The target was an antitoxin Xre-like helix-turn-helix domain-containing protein from Ferrovum sp. PN-J185.

Target sequence: MNASARNLATKLDSSSVLTKAVARAAERLDISRALLVKILGVSPPTVTRLYNGDYKLDERRKEWEFALLFLRVFRSLDSIFLAAA

Starting nanobody (both chains numbered sequentially): QVQLVESGGGVVQPGRSLRLSCAASGSIASIDLLGWYRQAPGKQRELVASIVTFLGVTNYADSVKGRFTISRDNSKNTMYLQMNSLKPEDTAVYYCYADDRLVLGRVRSDEYNYWGQGTQVTVSS

The structures and binding outcomes that follow were all predicted, not measured.

## Candidate 1: CDR1 and CDR3

L34M/R101F was predicted to improve binding greatly and became the incumbent. In CDR3, R101 had made no steady contact, whereas F101 packed against target K11 and L18. Replacing a positive charge with an aromatic ring plausibly suited this arginine-rich target. The binder shifted, bringing its V52 and V57 against target A21. CDR1 position 34 made no lasting contact either way, though an indirect contribution remained possible.

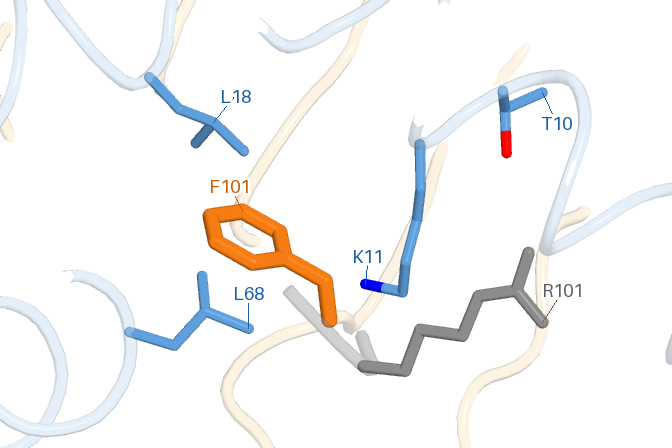
R101F near target K11 and L18, with the old side chain gray, the new one orange and target residues blue. In every panel, a dashed line is a polar contact in that particular model; the description keeps to bonds found in a majority of the models.

## Candidate 2: Four changes in CDR3

F101I/L102Y/E111W/Y112L came out behind in the prediction. I101 met target L71 instead of K11 and L18, while Y102 lay against target R72 without leucine's contacts to L68 and L71. W111 reached target R6, and position 112 stayed free. The binder also moved, and its framework Y37 and L47 lost target D13. Those losses may have outweighed the new packing.

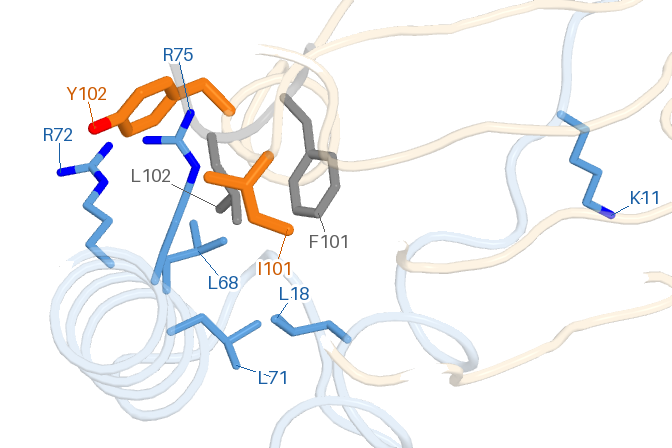
F101I and L102Y with target K11, L18, L68, L71 and R72.

## Candidate 3: All three loops

D32Q/F54W/E111T/Y112F was expected to be a much weaker binder. Neutral Q32 in CDR1 still rested against target R75 but could not keep aspartate's salt bridge. In CDR2, the larger W54 reached target R28, L71 and D78, keeping R75 but leaving F74. T111 and F112 made no steady contacts. The lost charge pair was a likely cost, as was binder Y37 parting from target D13.

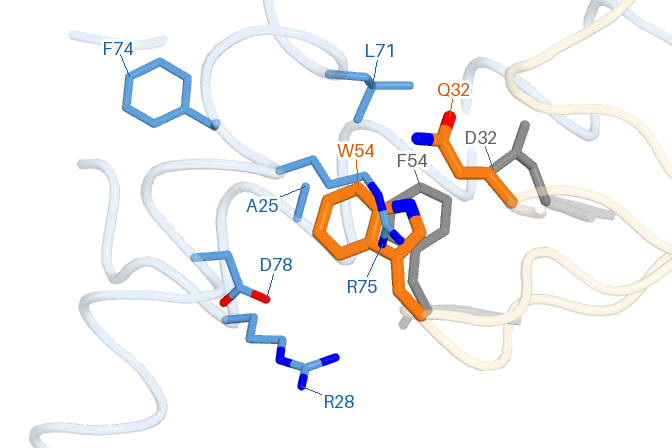
F54W and D32Q beside target R28, F74, R75 and D78.

## Candidate 4: Conservative swaps in CDR3

D99E/L104V/Y112F was predicted to impair binding. E99 lost aspartate's faint touch on target T10, V104 traded target R72 for L68, and F112 stayed clear. Farther away, binder V52 came off target V17 and A21, suggesting that even mild CDR3 changes could loosen CDR2's hydrophobic packing.

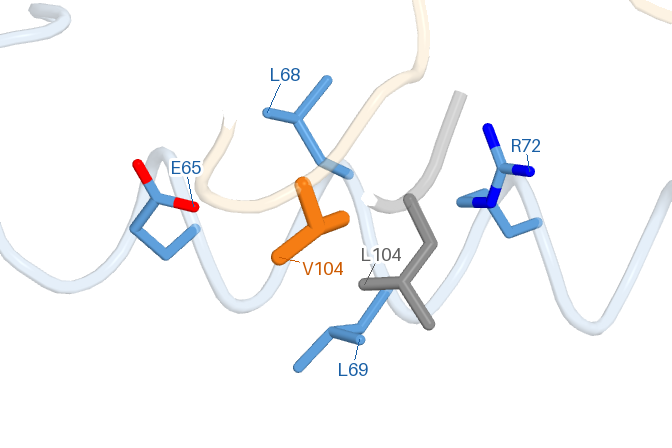
L104V near target L68 and R72, with the old binder laid onto the new pose.

## Candidate 5: Positions 32, 50, 55 and 112

D32E/S50M/L55I/Y112I came out ahead in the prediction and took over as the incumbent. In CDR2, S50 had only grazed target V17, but M50 lay across D13, S14 and V17. A long, flexible, nonpolar side chain probably filled space that serine left empty. I55 kept target A25 and F74, gave up A21, and packed against R24 in place of a backbone hydrogen bond. E32 preserved the salt bridge to target R75, and I112 made no steady contact. M50 was the likeliest contributor, though it was not tested alone.

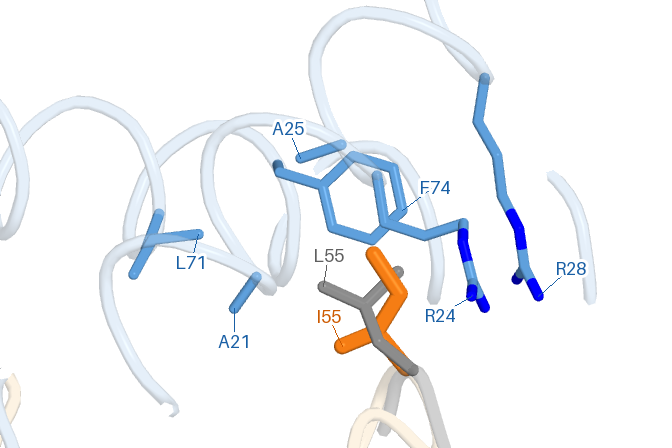
L55I among target A21, R24, A25 and F74.

## Candidate 6: Two acids and a glycine

With E32D/D99E/L102G, predicted binding fell sharply. D32 formed salt bridges to both target R72 and R75. G102 gave up leucine's packing on target L68, L71 and R72, making a backbone hydrogen bond to R72 instead. Position 99 had no steady contact before or after. Elsewhere, binder Y37 lost target D13 and binder T58 lost its backbone bond to target K20, which may have mattered more than the added charge pair.

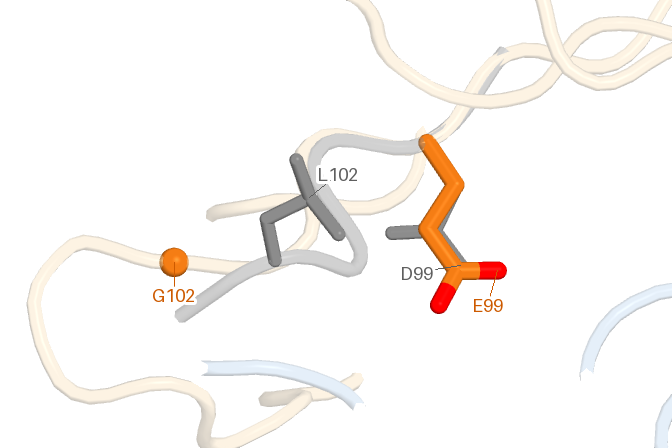
L102G and D99E, with the old binder laid onto the new pose and no target residue close enough to draw.

## Candidate 7: Two serines

M50S/L104S finished far behind in the prediction. S50 only brushed target L12 and V17, and S104 lost leucine's contacts with target L68 and L69. The binder shifted, taking its Y37 and L47 off target D13. Small polar side chains seemed poor substitutes at these two packing sites.

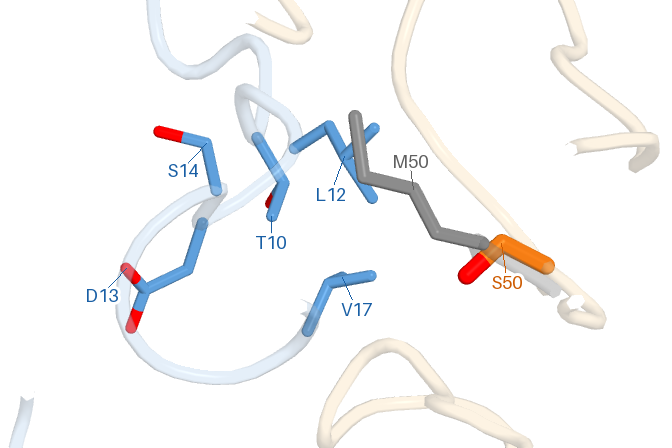
M50S facing target L12, D13, S14 and V17.

## Candidate 8: Positions 32, 102 and 113

E32D/L102G/N113A was expected to be a stronger binder, and it became the incumbent. D32 again paired with both target R72 and R75, and binder I31 regained a backbone hydrogen bond to R75. G102 only skimmed target R72, while A113 shed a faint contact with target N7.

Candidate 6 shared two of these changes, so the difference lay in keeping D99, adding A113, or both. Neither residue's own contacts explained it, but this time the binder held on to target D13 and K20.

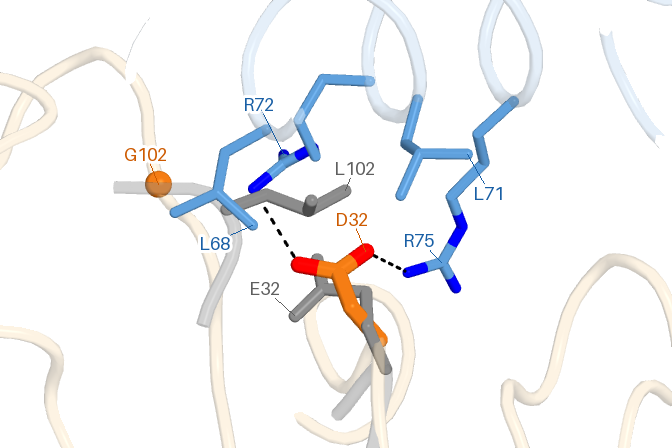
E32D and L102G near target L68, L71, R72 and R75.

## Candidate 9: The CDR2 tip and CDR3

F54I/I55Y/V107Y/R108K was predicted to impair binding severely. No reliable complex emerged, so the new contacts could not be read. In the incumbent, F54 lay against target L71, F74 and R75, and I55 against R24, A25 and F74. Since binder positions 107 and 108 had no steady contacts, reshaping that hydrophobic pair was the more likely cause.

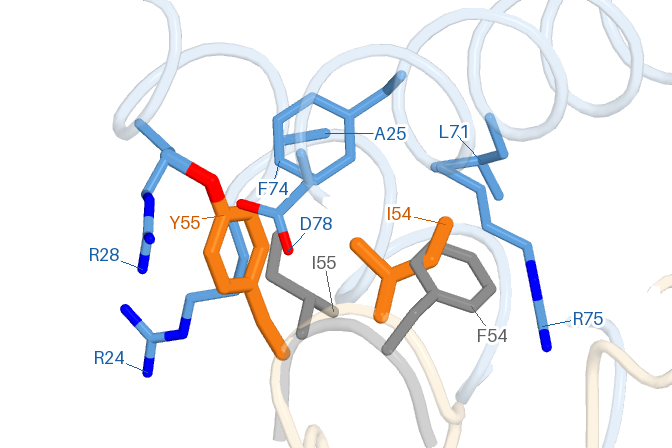
I55Y and F54I with target R24, A25, L71, F74 and R75.

## Candidate 10: One carbon longer, twice

V103L/D110E was expected to be a weaker binder. V103 had packed against target L69 and R72, whereas L103 met L68. Position 110 stayed out of contact. As the binder shifted, its D32 lost the salt bridge to target R72 and its F101 left target L68. The longer leucine may have pushed its neighbors out of place.

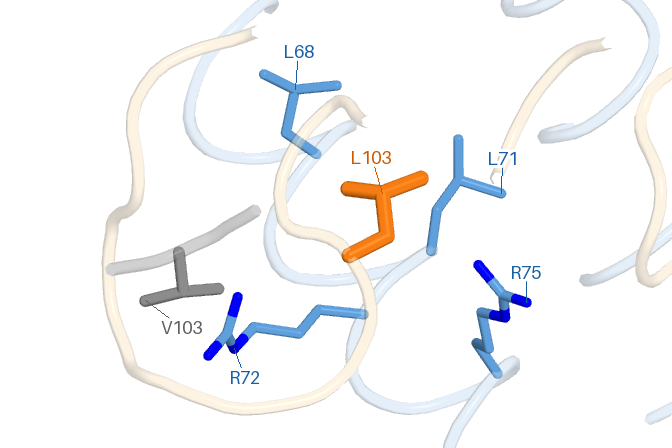
V103L near target L68 and R72, with the old binder laid onto the new pose.

## Candidate 11: Smaller side chains

L33A/F54T/E111G came out well behind in the prediction. T54 kept target R75 but lost L71 and F74, presumably because threonine could not cover what the ring had. A33 lost light contacts with target S14 and V17, and G111 grazed target residues 4 to 6. A new salt bridge between binder D99 and target R6 did not rescue the shifted complex.

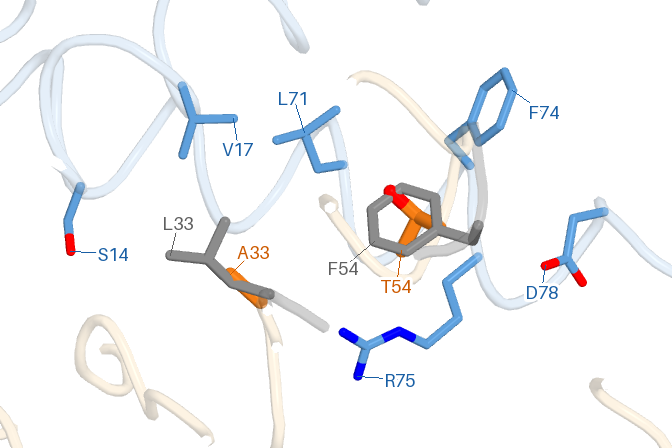
F54T and L33A with target S14, V17, L71, F74 and R75.

## Candidate 12: Positions 32, 53 and 110

For D32P/T53A/D110N, predicted binding dropped steeply, and no trustworthy binding geometry was found. T53 had only brushed target R75, and D110 had no steady partner. Suspicion therefore fell on P32, which removed the charge that paired with target R72 and R75 and would also constrain the CDR1 backbone.

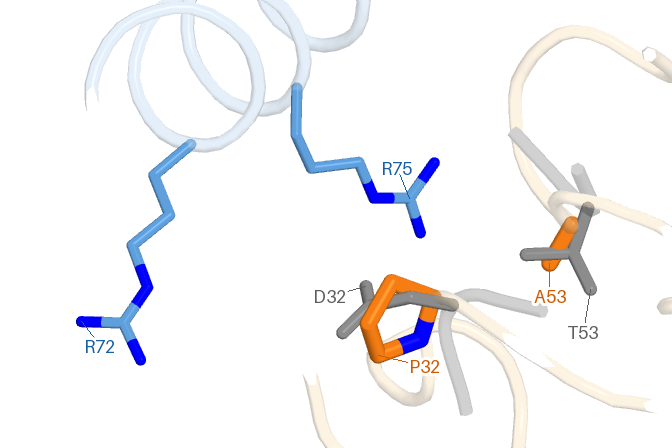
D32P and T53A beside target R72 and R75.

## Candidate 13: Moving the acids

D32E/V52P/V103D/E111V was predicted to weaken binding. E32 kept both salt bridges, but P52 retained only target V17, losing A21. D103 abandoned valine's packing on target L69 and R72 and merely grazed R6, while V111 stayed free. The binder shifted and its F101 left target R72. Intact charge pairs apparently could not offset the lost packing.

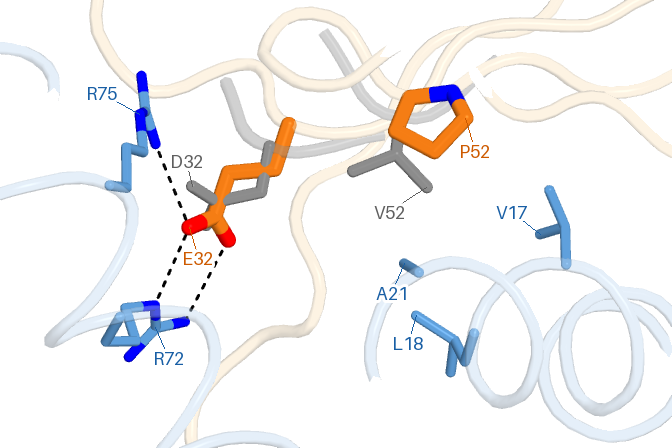
D32E and V52P with target V17, A21, R72 and R75.

## Candidate 14: Positions 50 and 103

M50S/V103L trailed the incumbent in the prediction. S50 reduced methionine's broad contact to a light touch on target V17, and L103 packed against target L68 and R72 rather than L69 and R72. As in candidate 10, binder D32 lost target R72 and binder F101 lost target L68, strengthening the suspicion that leucine fitted poorly at 103.

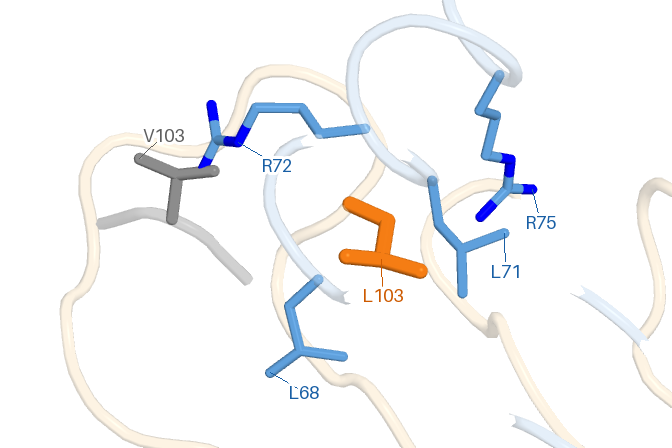
V103L beside target L68 and R72, with the old binder laid onto the new pose.

## Candidate 15: Positions 50, 102 and 109

M50S/G102L/S109T was expected to bind much more weakly. L102 recovered its packing on target L68, L71 and R72, but binder D32 lost its bridge to R72, hinting that the two competed for room. S50 again only skimmed target V17, and binder Y37 stopped packing against target D13. Position 109 had no steady contact either way.

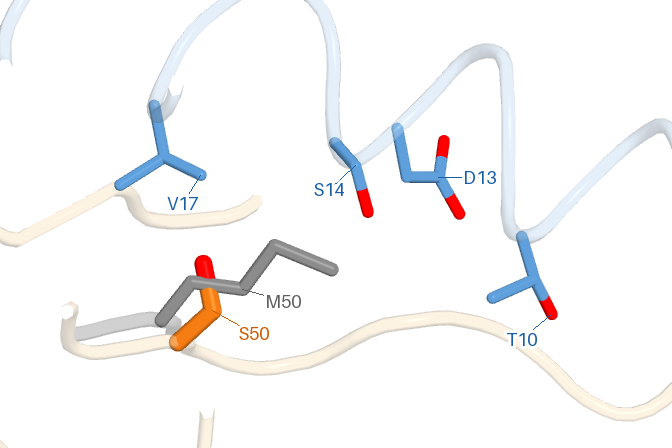
M50S opposite target D13, S14 and V17.

## Candidate 16: Positions 33 and 50

L33V/M50S was predicted to impair binding substantially. V33 lightly touched target D13 instead of S14 and V17. S50 formed a hydrogen bond to target D13, which seemed a poor exchange for methionine's packing. The binder moved, separating its D32 from target R72 and its Y37 from target T10. Every candidate carrying M50S had fallen behind, although each included another change.

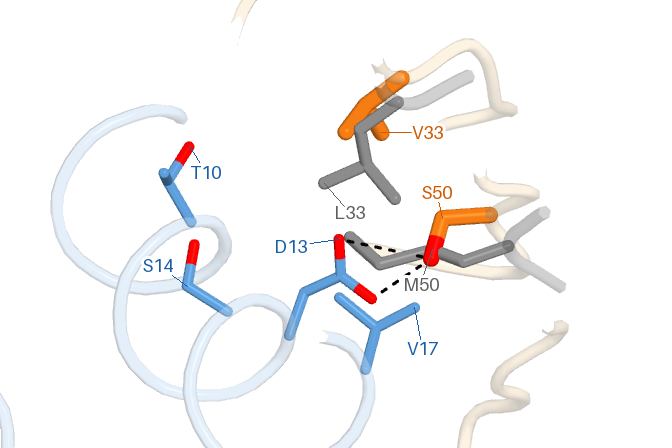
M50S and L33V with target T10, D13, S14 and V17.

## Candidate 17: CDR2 and CDR3

I55R/F101P/G102Y/D110E landed far behind in the prediction, without a dependable model of the complex. R55 put a positive charge where isoleucine had packed against target R24, A25 and F74. P101 removed the ring that had met target L18, L68, L71 and R72, and Y102 added bulk beside it. Any of these could have been responsible, with the non-contacting position 110 a less likely cause.

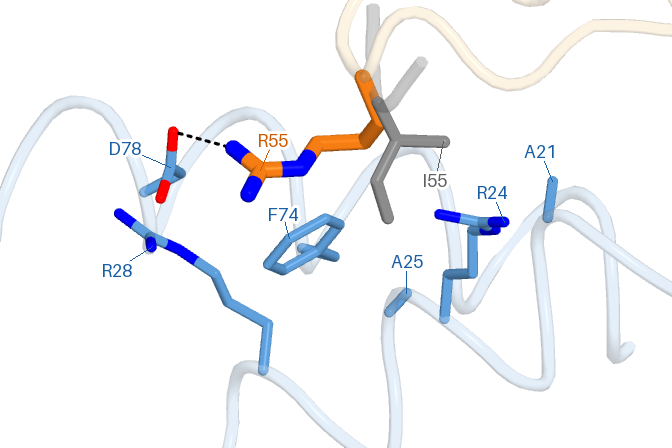
I55R among target R24, A25, R28 and F74.

## What the predictions favored

Candidate 8 was the best design overall, with a confidently modelled interface and much stronger predicted binding than the start. It carried L34M/S50M/L55I/R101F/L102G/Y112I/N113A, with position 32 back at its original aspartate.

Final sequence: QVQLVESGGGVVQPGRSLRLSCAASGSIASIDLMGWYRQAPGKQRELVAMIVTFIGVTNYADSVKGRFTISRDNSKNTMYLQMNSLKPEDTAVYYCYADDFGVLGRVRSDEIAYWGQGTQVTVSS

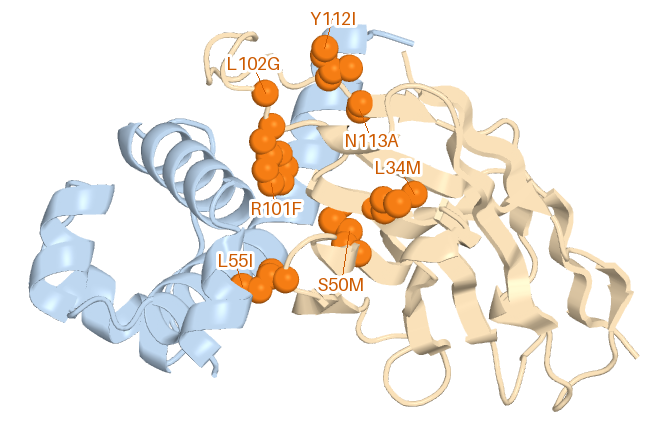
The final complex, with the target pale blue, the binder pale orange and side chains that differ from the start as orange spheres.

The predictions favored hydrophobic coverage of the target's helices. That meant binder phenylalanines at 54, against target L71, F74 and R75, and at 101, against L18, L68, L71 and R72. It also meant methionine at 50 across target D13, S14 and V17, an aliphatic residue at 55 by target A25 and F74, and compact valines at 52 and 103.

Polar contacts framed this packing. The models preferred an acid at binder position 32, with aspartate reaching both target R72 and R75 when 102 was glycine. Binder D100 also paired with target R72, the CDR1 backbone bonded to R75, and binder T58 and N59 held target K20. Framework Y37 bonded to target D13, a contact lost in several candidates predicted to be weaker.

The predictions disfavored designs that removed the charge at binder position 32, shrank 50, replaced either phenylalanine, lengthened 99, or put leucine or aspartate at 103. Because the changes always came in groups, these were patterns rather than isolated effects.